# Shaping a nanobody against a RidA family protein

The starting design is a nanobody that rests its three binding loops (CDRs) and part of its framework against helices and neighbouring loops of a RidA family protein from Bacillaceae.

Target sequence: MKKEILTQNAPQPTGPYSQGLEADGFIFVSGQDGVHPNGELAGDSITEQTIACLKNIEQILKKAGAGLNDIVHMTCHLADLSKDNVYAFNQVYAAYFENVDSKPARITVGSVLMETSVEITAIAYRKKE

Starting nanobody: QVQLQESGGGLVQAGGSLRLSCAASGTIDDIFDMGWYRQAPGKEREFVATILKSGATVYADSVKGRFTISRDNAKNTVYLQMNSLKPEDTAVYYCAVDLDDTPEGLYWGQGTQVTVSS

Here is the predicted structure of the unmutated complex.
């Protein structure tokens, strides 16, 4: 049975999709980009946008009773896959996952994004009793 | 409501040091991130450093190794220790905080001027 996840502490969906969905212990977080919950761009740098993006994911997971330790896969889209941008992205990513024992599986790719520098989808897993 | 008050700015010779402070007050039960930004004349505001709720720190490349961010949770205060200052560090420095469990974006201080003379 699918259960919708929706929190005001992350950007509201602007189209025909759920902010997140839970099914059979899996949690699917829709693509989060580098905006604050009010929809404002978090800043011009990929560093600022990655911080906001990861916070949005964490807030959505928190609504489902999950956290960063429950993430099993991250699909990371960067608007500009240059060495400098990948380095800046990874600096933030490493800080965010510093205390996570098993880091998520991950892919990082360049993508044409409309107005942001980063967009990430996440899959988390929590075994139910 | 969150109120932010920066202090510690001023004029300093190149190679010198300054320590900025930012005290948060008001409705501040759950500060998630605290950070510093700067804006030089004629330029866009840029990221300097942030310290996450976990204690992990992120720095802009231009300041890494010279600046150190820290926080005192008992005082709801974030600090920026700035060493080996260069003329290009001259800017208005802004404190910013992000709160946990809120639909708002960042809250901003009013800024403090840092001027580094050669």
């Amino acid at each position: 049975m699918k259960k919708e996840i929706l929190t005001q502490n992350a950007p509201q969906p602007t189209g025909p999709y759920s902010q997140g969905l839970e099914a059979d212990g899996f949690i699917f977080v829709s693509g989060q980009d580098g905006v604050h919950p009010n929809g404002e761009l978090a800043g011009d740098s990929i560093t600022e946008q990655t911080i906001a993006c990861l916070k949005n994911i964490e807030q959505i997971l928190k609504k489902a009773g999950a956290g960063l330790n429950d993430i099993v896969h991250m699909t990371c889209h960067l608007a500009d896959l240059s060495k400098d941008n990948v380095y800046a992205f990874n600096q933030v990513y490493a800080a965010y996952f510093e205390n996570v024992d098993s880091k998520p599986a991950r892919i990082t790719v360049g993508s044409v994004l409309m107005e942001t520098s980063v967009e990430i989808t996440a899959i988390a897993y929590r075994k139910k009793e | 409501q969150v109120q932010l008050q920066e202090s510690g700015g001023g004029l300093v010779q190149a190679g010198g040091s300054l320590r900025l402070s930012c005290a948060a007050s008001g409705t501040i039960d759950d500060i998630f991130d605290m950070g510093w930004y700067r804006q030089a004349p004629g330029k866009e505001r840029e990221f300097v450093a942030t310290i996450l709720k976990s204690g992990a720190t992120v720095y802009a490349d231009s300041v890494k190794g010279r600046f150190t961010i820290s926080r005192d949770n008992a005082k709801n205060t974030v600090y920026l220790q700035m060493n080996s200052l260069k003329p290009e560090d001259t800017a208005v420095y802004y404190c910013a905080v992000d709160l946990d469990d809120t639909p708002e974006g960042l809250y901003w201080g009013q800024g403090t001027q840092v001027t580094v003379s050669s």

Numbering is sequential along each chain, with no antibody scheme. In CDR1, F32 lies against target K55 and Y96, while CDR2 covers target V92, A95 and Y96. CDR3 aspartates pair with target K55 and K62, and framework Y37 and F47 meet target E48.

All structures and outcomes here are computed, not measured by experiment. Each round makes replacements in the best nanobody so far, the parent sequence, and they carry forward only where stated.

## Round 1

What does V58G do in CDR2?

Prediction: The variant ranks far worse. The valine rests against target V92, and with glycine the nanobody cannot be placed reliably. Losing a hydrophobic contact while loosening the backbone is a plausible cause.

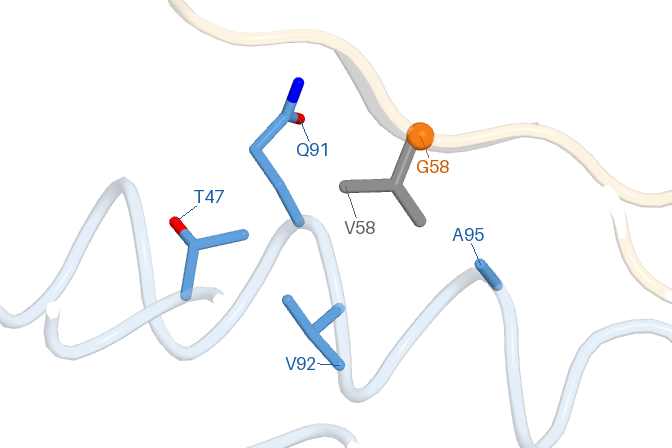
V58G laid onto the parent's pose, with the old side chain gray, the new residue orange and target T47, Q91, V92 and A95 blue. In every panel, a dashed line is a polar contact in that particular model; the text goes by what most predictions agree on, which may be fewer bonds.

## Round 2

How do F32W and V58D fare together?

Prediction: They are expected to give a much weaker binder. The original residues contact target K55, Y96 and V92, but the variant's placement is too uncertain to read. Tryptophan may crowd its site, or aspartate may suffer beside the nonpolar target V92.

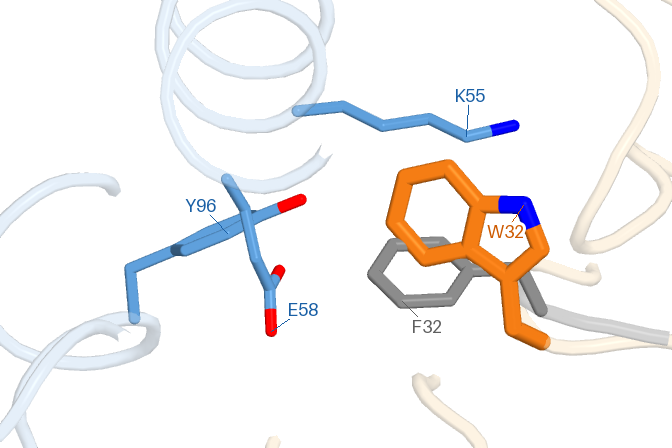
F32W laid onto the parent's pose, near target K55, E58 and Y96.

## Round 3

What follows from D101S in CDR3?

Prediction: It is predicted to be tolerated, ranking about level with the parent sequence, which is retained. Serine gives up a salt bridge to target K62 and only grazes target N9, while binder T102 and P103 release target N9 and Q8. These contacts seem dispensable here, perhaps because binder D100 also pairs with that lysine.

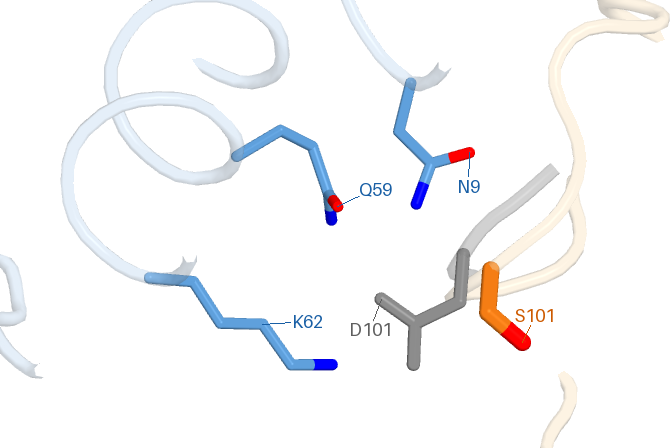
D101S with target N9, Q59 and K62.

## Round 4

What happens with T50R and D98G?

Prediction: The pair is inferior by the score. Arginine makes fuller contact with target I51, and binder Y37 gains a hydrogen bond to target E48, but glycine loses the salt bridge to target K55. That loss, or a charge placed beside isoleucine, may outweigh the gains.

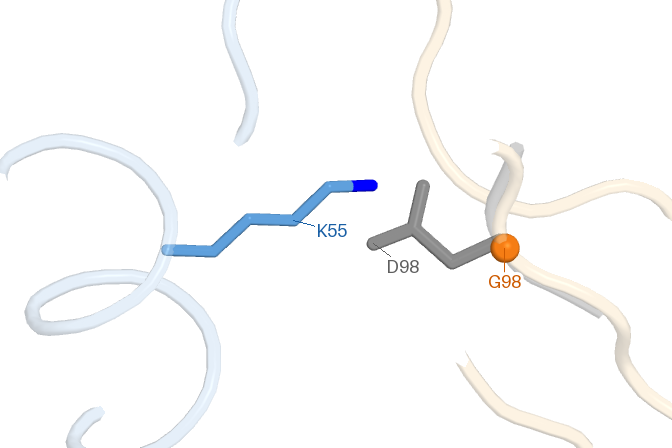
D98G beside target K55.

## Round 5

How does CDR3 respond to D101Q and P103W?

Prediction: This design ranks worse. Glutamine trades the salt bridge with target K62 for a hydrogen bond to target N9. Where proline meets target Q8, tryptophan lies against target P37 and N38, with a backbone hydrogen bond to the latter. The rearranged loop may fit less well despite its new contacts.

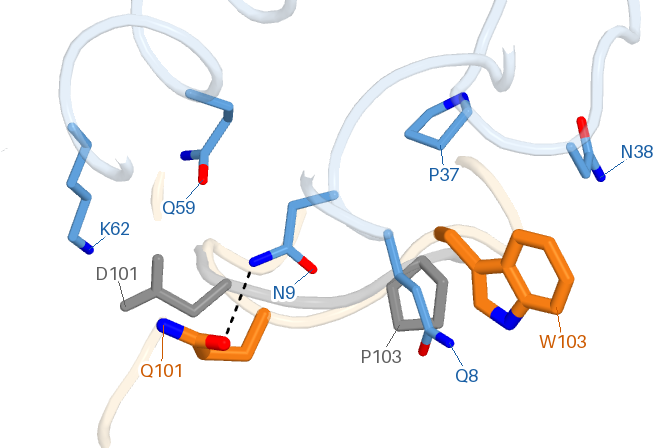
D101Q and P103W among target Q8, N9, P37, N38 and K62.

## Round 6

What is the effect of F32V with L106Y?

Prediction: The nanobody is less likely to bind, by the model. Valine loses the phenylalanine's contacts with target K55 and Y96, and binder P103 leaves target Q8. Tyrosine still meets target H36 as leucine does, so the missing ring at binder position 32 is the likelier cause.

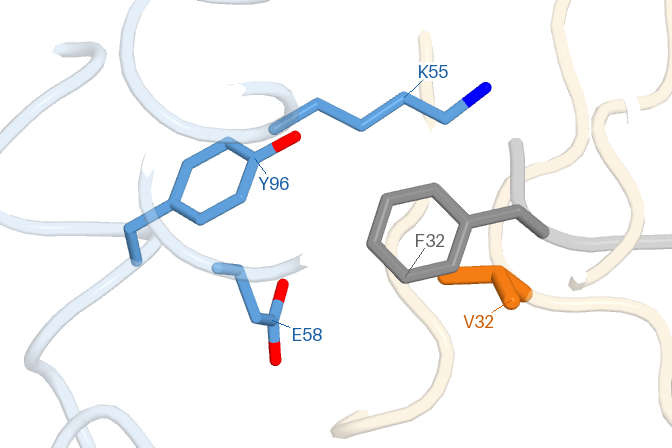
F32V with target K55, E58 and Y96.

## Round 7

Where do A56G and D98I leave the design?

Prediction: It is inferior by the score. Glycine exchanges packing against target A95 for a backbone hydrogen bond to target E98, and binder S54 gains hydrogen bonds to target A95 and N99. Isoleucine still touches target K55 but cannot pair with its charge, and binder L99 loses its backbone bond to that lysine. As in round 4, the aspartate's salt bridge may be what is missed.

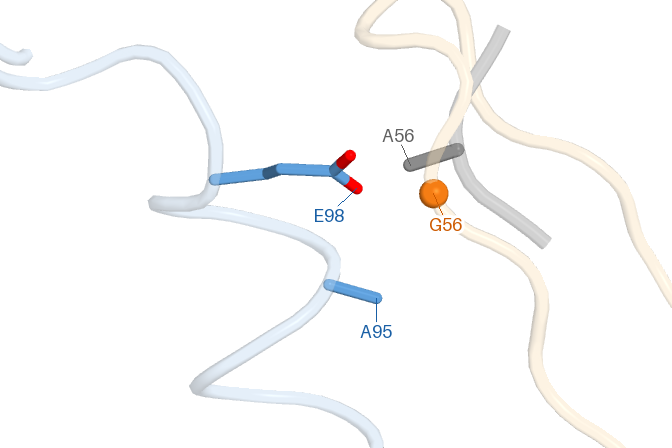
A56G near target A95 and E98.

## Round 8

What comes of T102S and E104A?

Prediction: The variant ranks better and becomes the parent sequence. Serine keeps the backbone hydrogen bond to target N9, and alanine, like glutamate, only brushes target P37. The contacts do not explain the gain, and neither replacement can be credited alone.

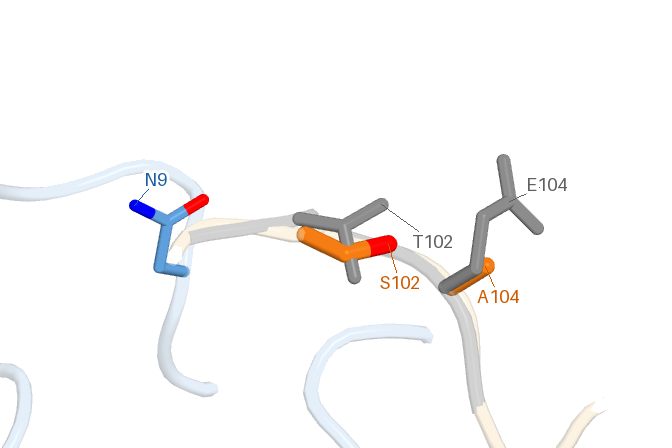
T102S and E104A with target N9.

## Round 9

How does F32V fare alongside L106A?

Prediction: The combination is predicted to be very damaging. Valine loses the ring's contacts with target K55, E58 and Y96, alanine falls short of target H36, and binder L99 loses its bond to target K55. The drop exceeds that in round 6, suggesting that bulk at binder position 106 matters, although the parents differ.

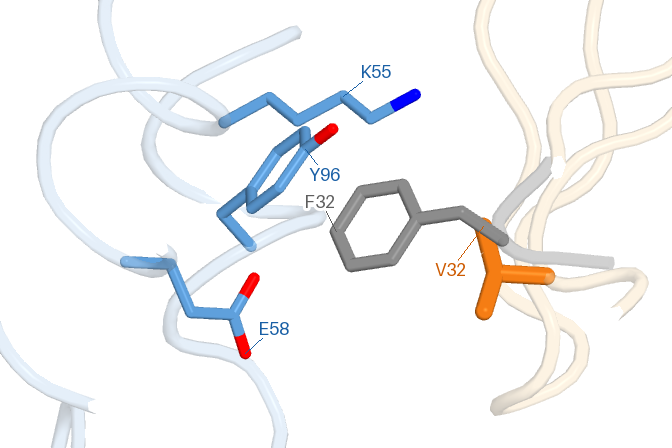
F32V beside target K55, E58 and Y96.

## Round 10

What do S102E and L106G bring?

Prediction: A much weaker binder is expected. The serine's backbone hydrogen bond to target N9 fades to a glancing contact, and glycine has no side chain to set against target H36. Either loss could matter, as could a more flexible CDR3.

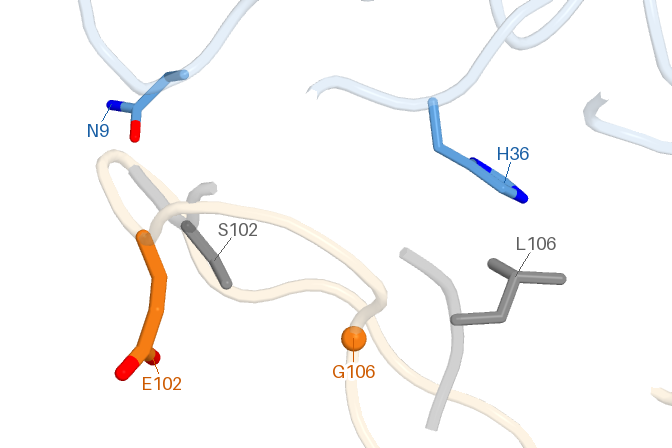
S102E and L106G with target N9 and H36.

## Round 11

What if Y59H is combined with D100K?

Prediction: The result is far inferior by the score, and no dependable complex emerges. In the parent, the tyrosine has no lasting target contact, whereas the aspartate bonds to target Q59 and pairs with target K62. Repulsion between lysines is a reasonable explanation, though histidine could also disturb CDR2.

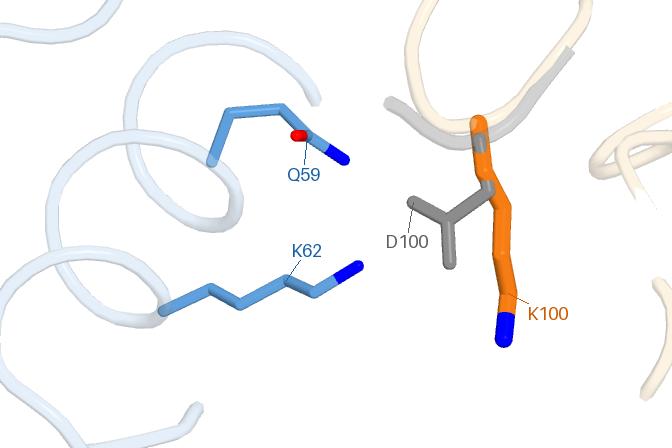
D100K near target Q59 and K62.

## Round 12

How do S102G and P103V compare with the parent sequence?

Prediction: They rank far worse. The hydrogen bond to target N9 and the contact with target Q8 disappear. Binder A104 settles against target P37 and N38, but binder F32, L99 and D100 lose links to target Y96, K55 and Q59, respectively. Adding glycine while removing proline may loosen the loop enough to disturb the wider interface.

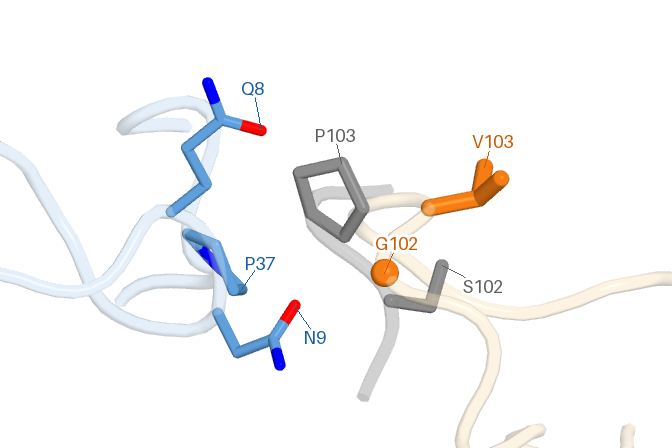
S102G and P103V with target Q8, N9 and P37.

## Round 13

What does S54W change in CDR2?

Prediction: It is predicted to be advantageous and joins the parent sequence. Serine only skims target N99, whereas tryptophan lies against target Y96 and hydrogen-bonds to the backbone of target A95. An indole offers both a broad face and an NH donor, which probably suits this helix end. Elsewhere, binder D101 gains a hydrogen bond to target Q59, while binder D100 comes near the like-charged target E58.

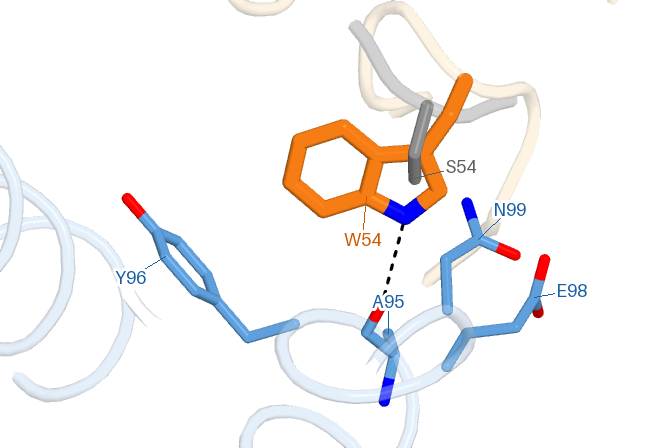
S54W among target A95, Y96, E98 and N99.

## Round 14

What results from F32I and A104P?

Prediction: Binding is far less likely, by the model. Proline makes fuller contact than alanine, reaching target N9 and P37, but isoleucine loses target Y96 and scarcely reaches target K55. Hydrogen bonds from binder L99 and D101 also go. A branched aliphatic side chain again seems a poor substitute for the flat ring, though proline may share the blame.

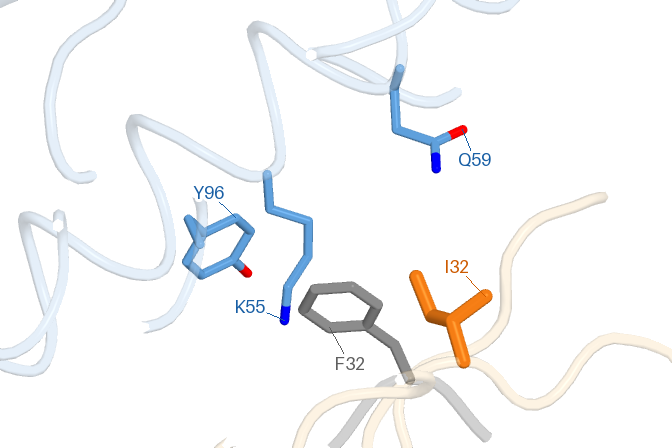
F32I with target K55, Q59 and Y96.

## Round 15

How does the design take A56F and D101Y?

Prediction: It ranks far worse, with no trustworthy placement on the target. In the parent, alanine sits against target A95, and aspartate engages target Q59 and K62. Since serine is tolerated at binder position 101 in round 3, excess bulk at either site seems likelier than lost charge alone.

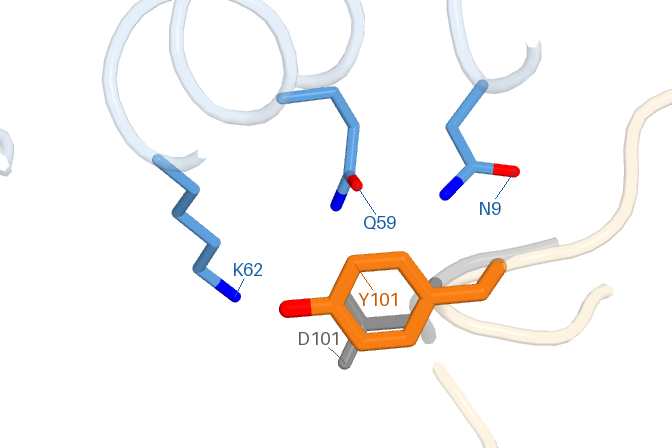
D101Y near target N9, Q59 and K62.

## Round 16

What is the outcome of L52F with T57K?

Prediction: The pair is superior by the score and is carried forward. Phenylalanine keeps the leucine's contacts with target A95 and Y96 and adds target I51, plausibly filling the hydrophobic patch more completely. Lysine, like threonine, only grazes target A95, and binder D100 is no longer close to target E58. The ring is the more visible explanation, but it is not tested alone.

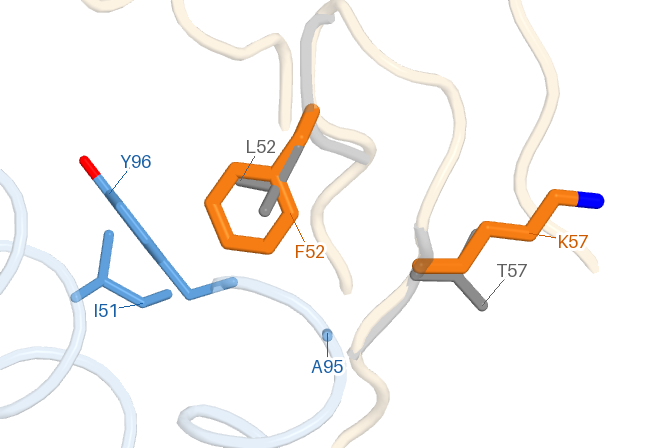
L52F and T57K with target I51, A95 and Y96.

## Round 17

What does G105A do in CDR3?

Prediction: It ranks about the same, so the parent sequence stands. Glycine passes lightly by target H36 and N38, while alanine rests against that histidine. Target K62 gains a salt bridge with binder D100 but also comes near the like-charged binder K53, so the effects may cancel.

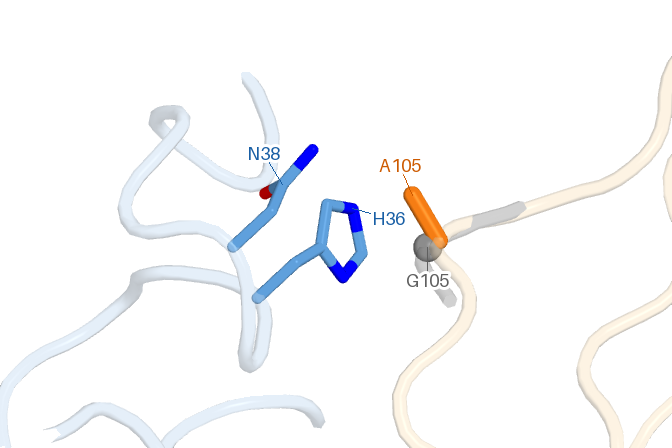
G105A beside target H36 and N38.

## Which design ranks best overall?

The round 16 design, carrying L52F, S54W, T57K, T102S and E104A, ranks far better than the start, and its interface is modelled with confidence.

Final nanobody: QVQLQESGGGLVQAGGSLRLSCAASGTIDDIFDMGWYRQAPGKEREFVATIFKWGAKVYADSVKGRFTISRDNAKNTVYLQMNSLKPEDTAVYYCAVDLDDSPAGLYWGQGTQVTVSS

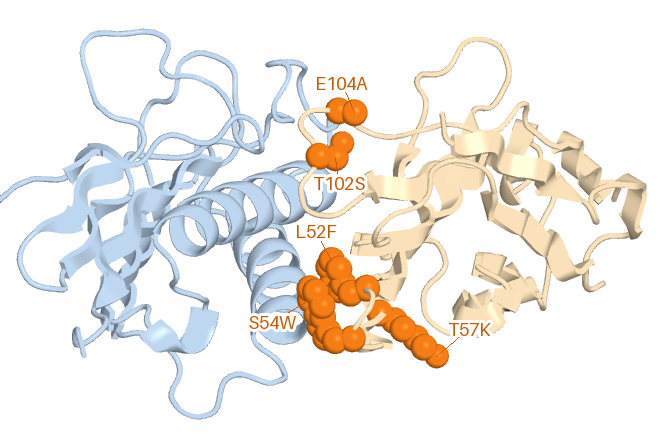
The final complex, with the target pale blue, the binder pale orange and side chains that differ from the start as orange spheres.

## What does this target want from a binder?

The predictions favor aromatic side chains over the patch around target I51, A95 and Y96, supplied by binder F32, F52 and W54. Beside them, the small nonpolar binder residues A56 and V58 fit against target A95 and V92.

They also favor acidic CDR3 residues facing the target's lysines. Binder D98 and the backbone of L99 hold target K55, while binder D101 engages target Q59 and K62, although serine is tolerated there in the starting design. Binder L106 provides enough bulk to reach target H36, and framework Y37, R45 and F47 gather around target E48.

The predictions disfavor glycine at binder position 58. Judging from paired replacements, and so less certainly, they also disfavor replacing binder F32, removing the charge at 98, reversing it at 100, shrinking 106, adding rings at both 56 and 101, or loosening the turn at 102 and 103. Extra contacts with target P37 and N38 do not make up for losses elsewhere.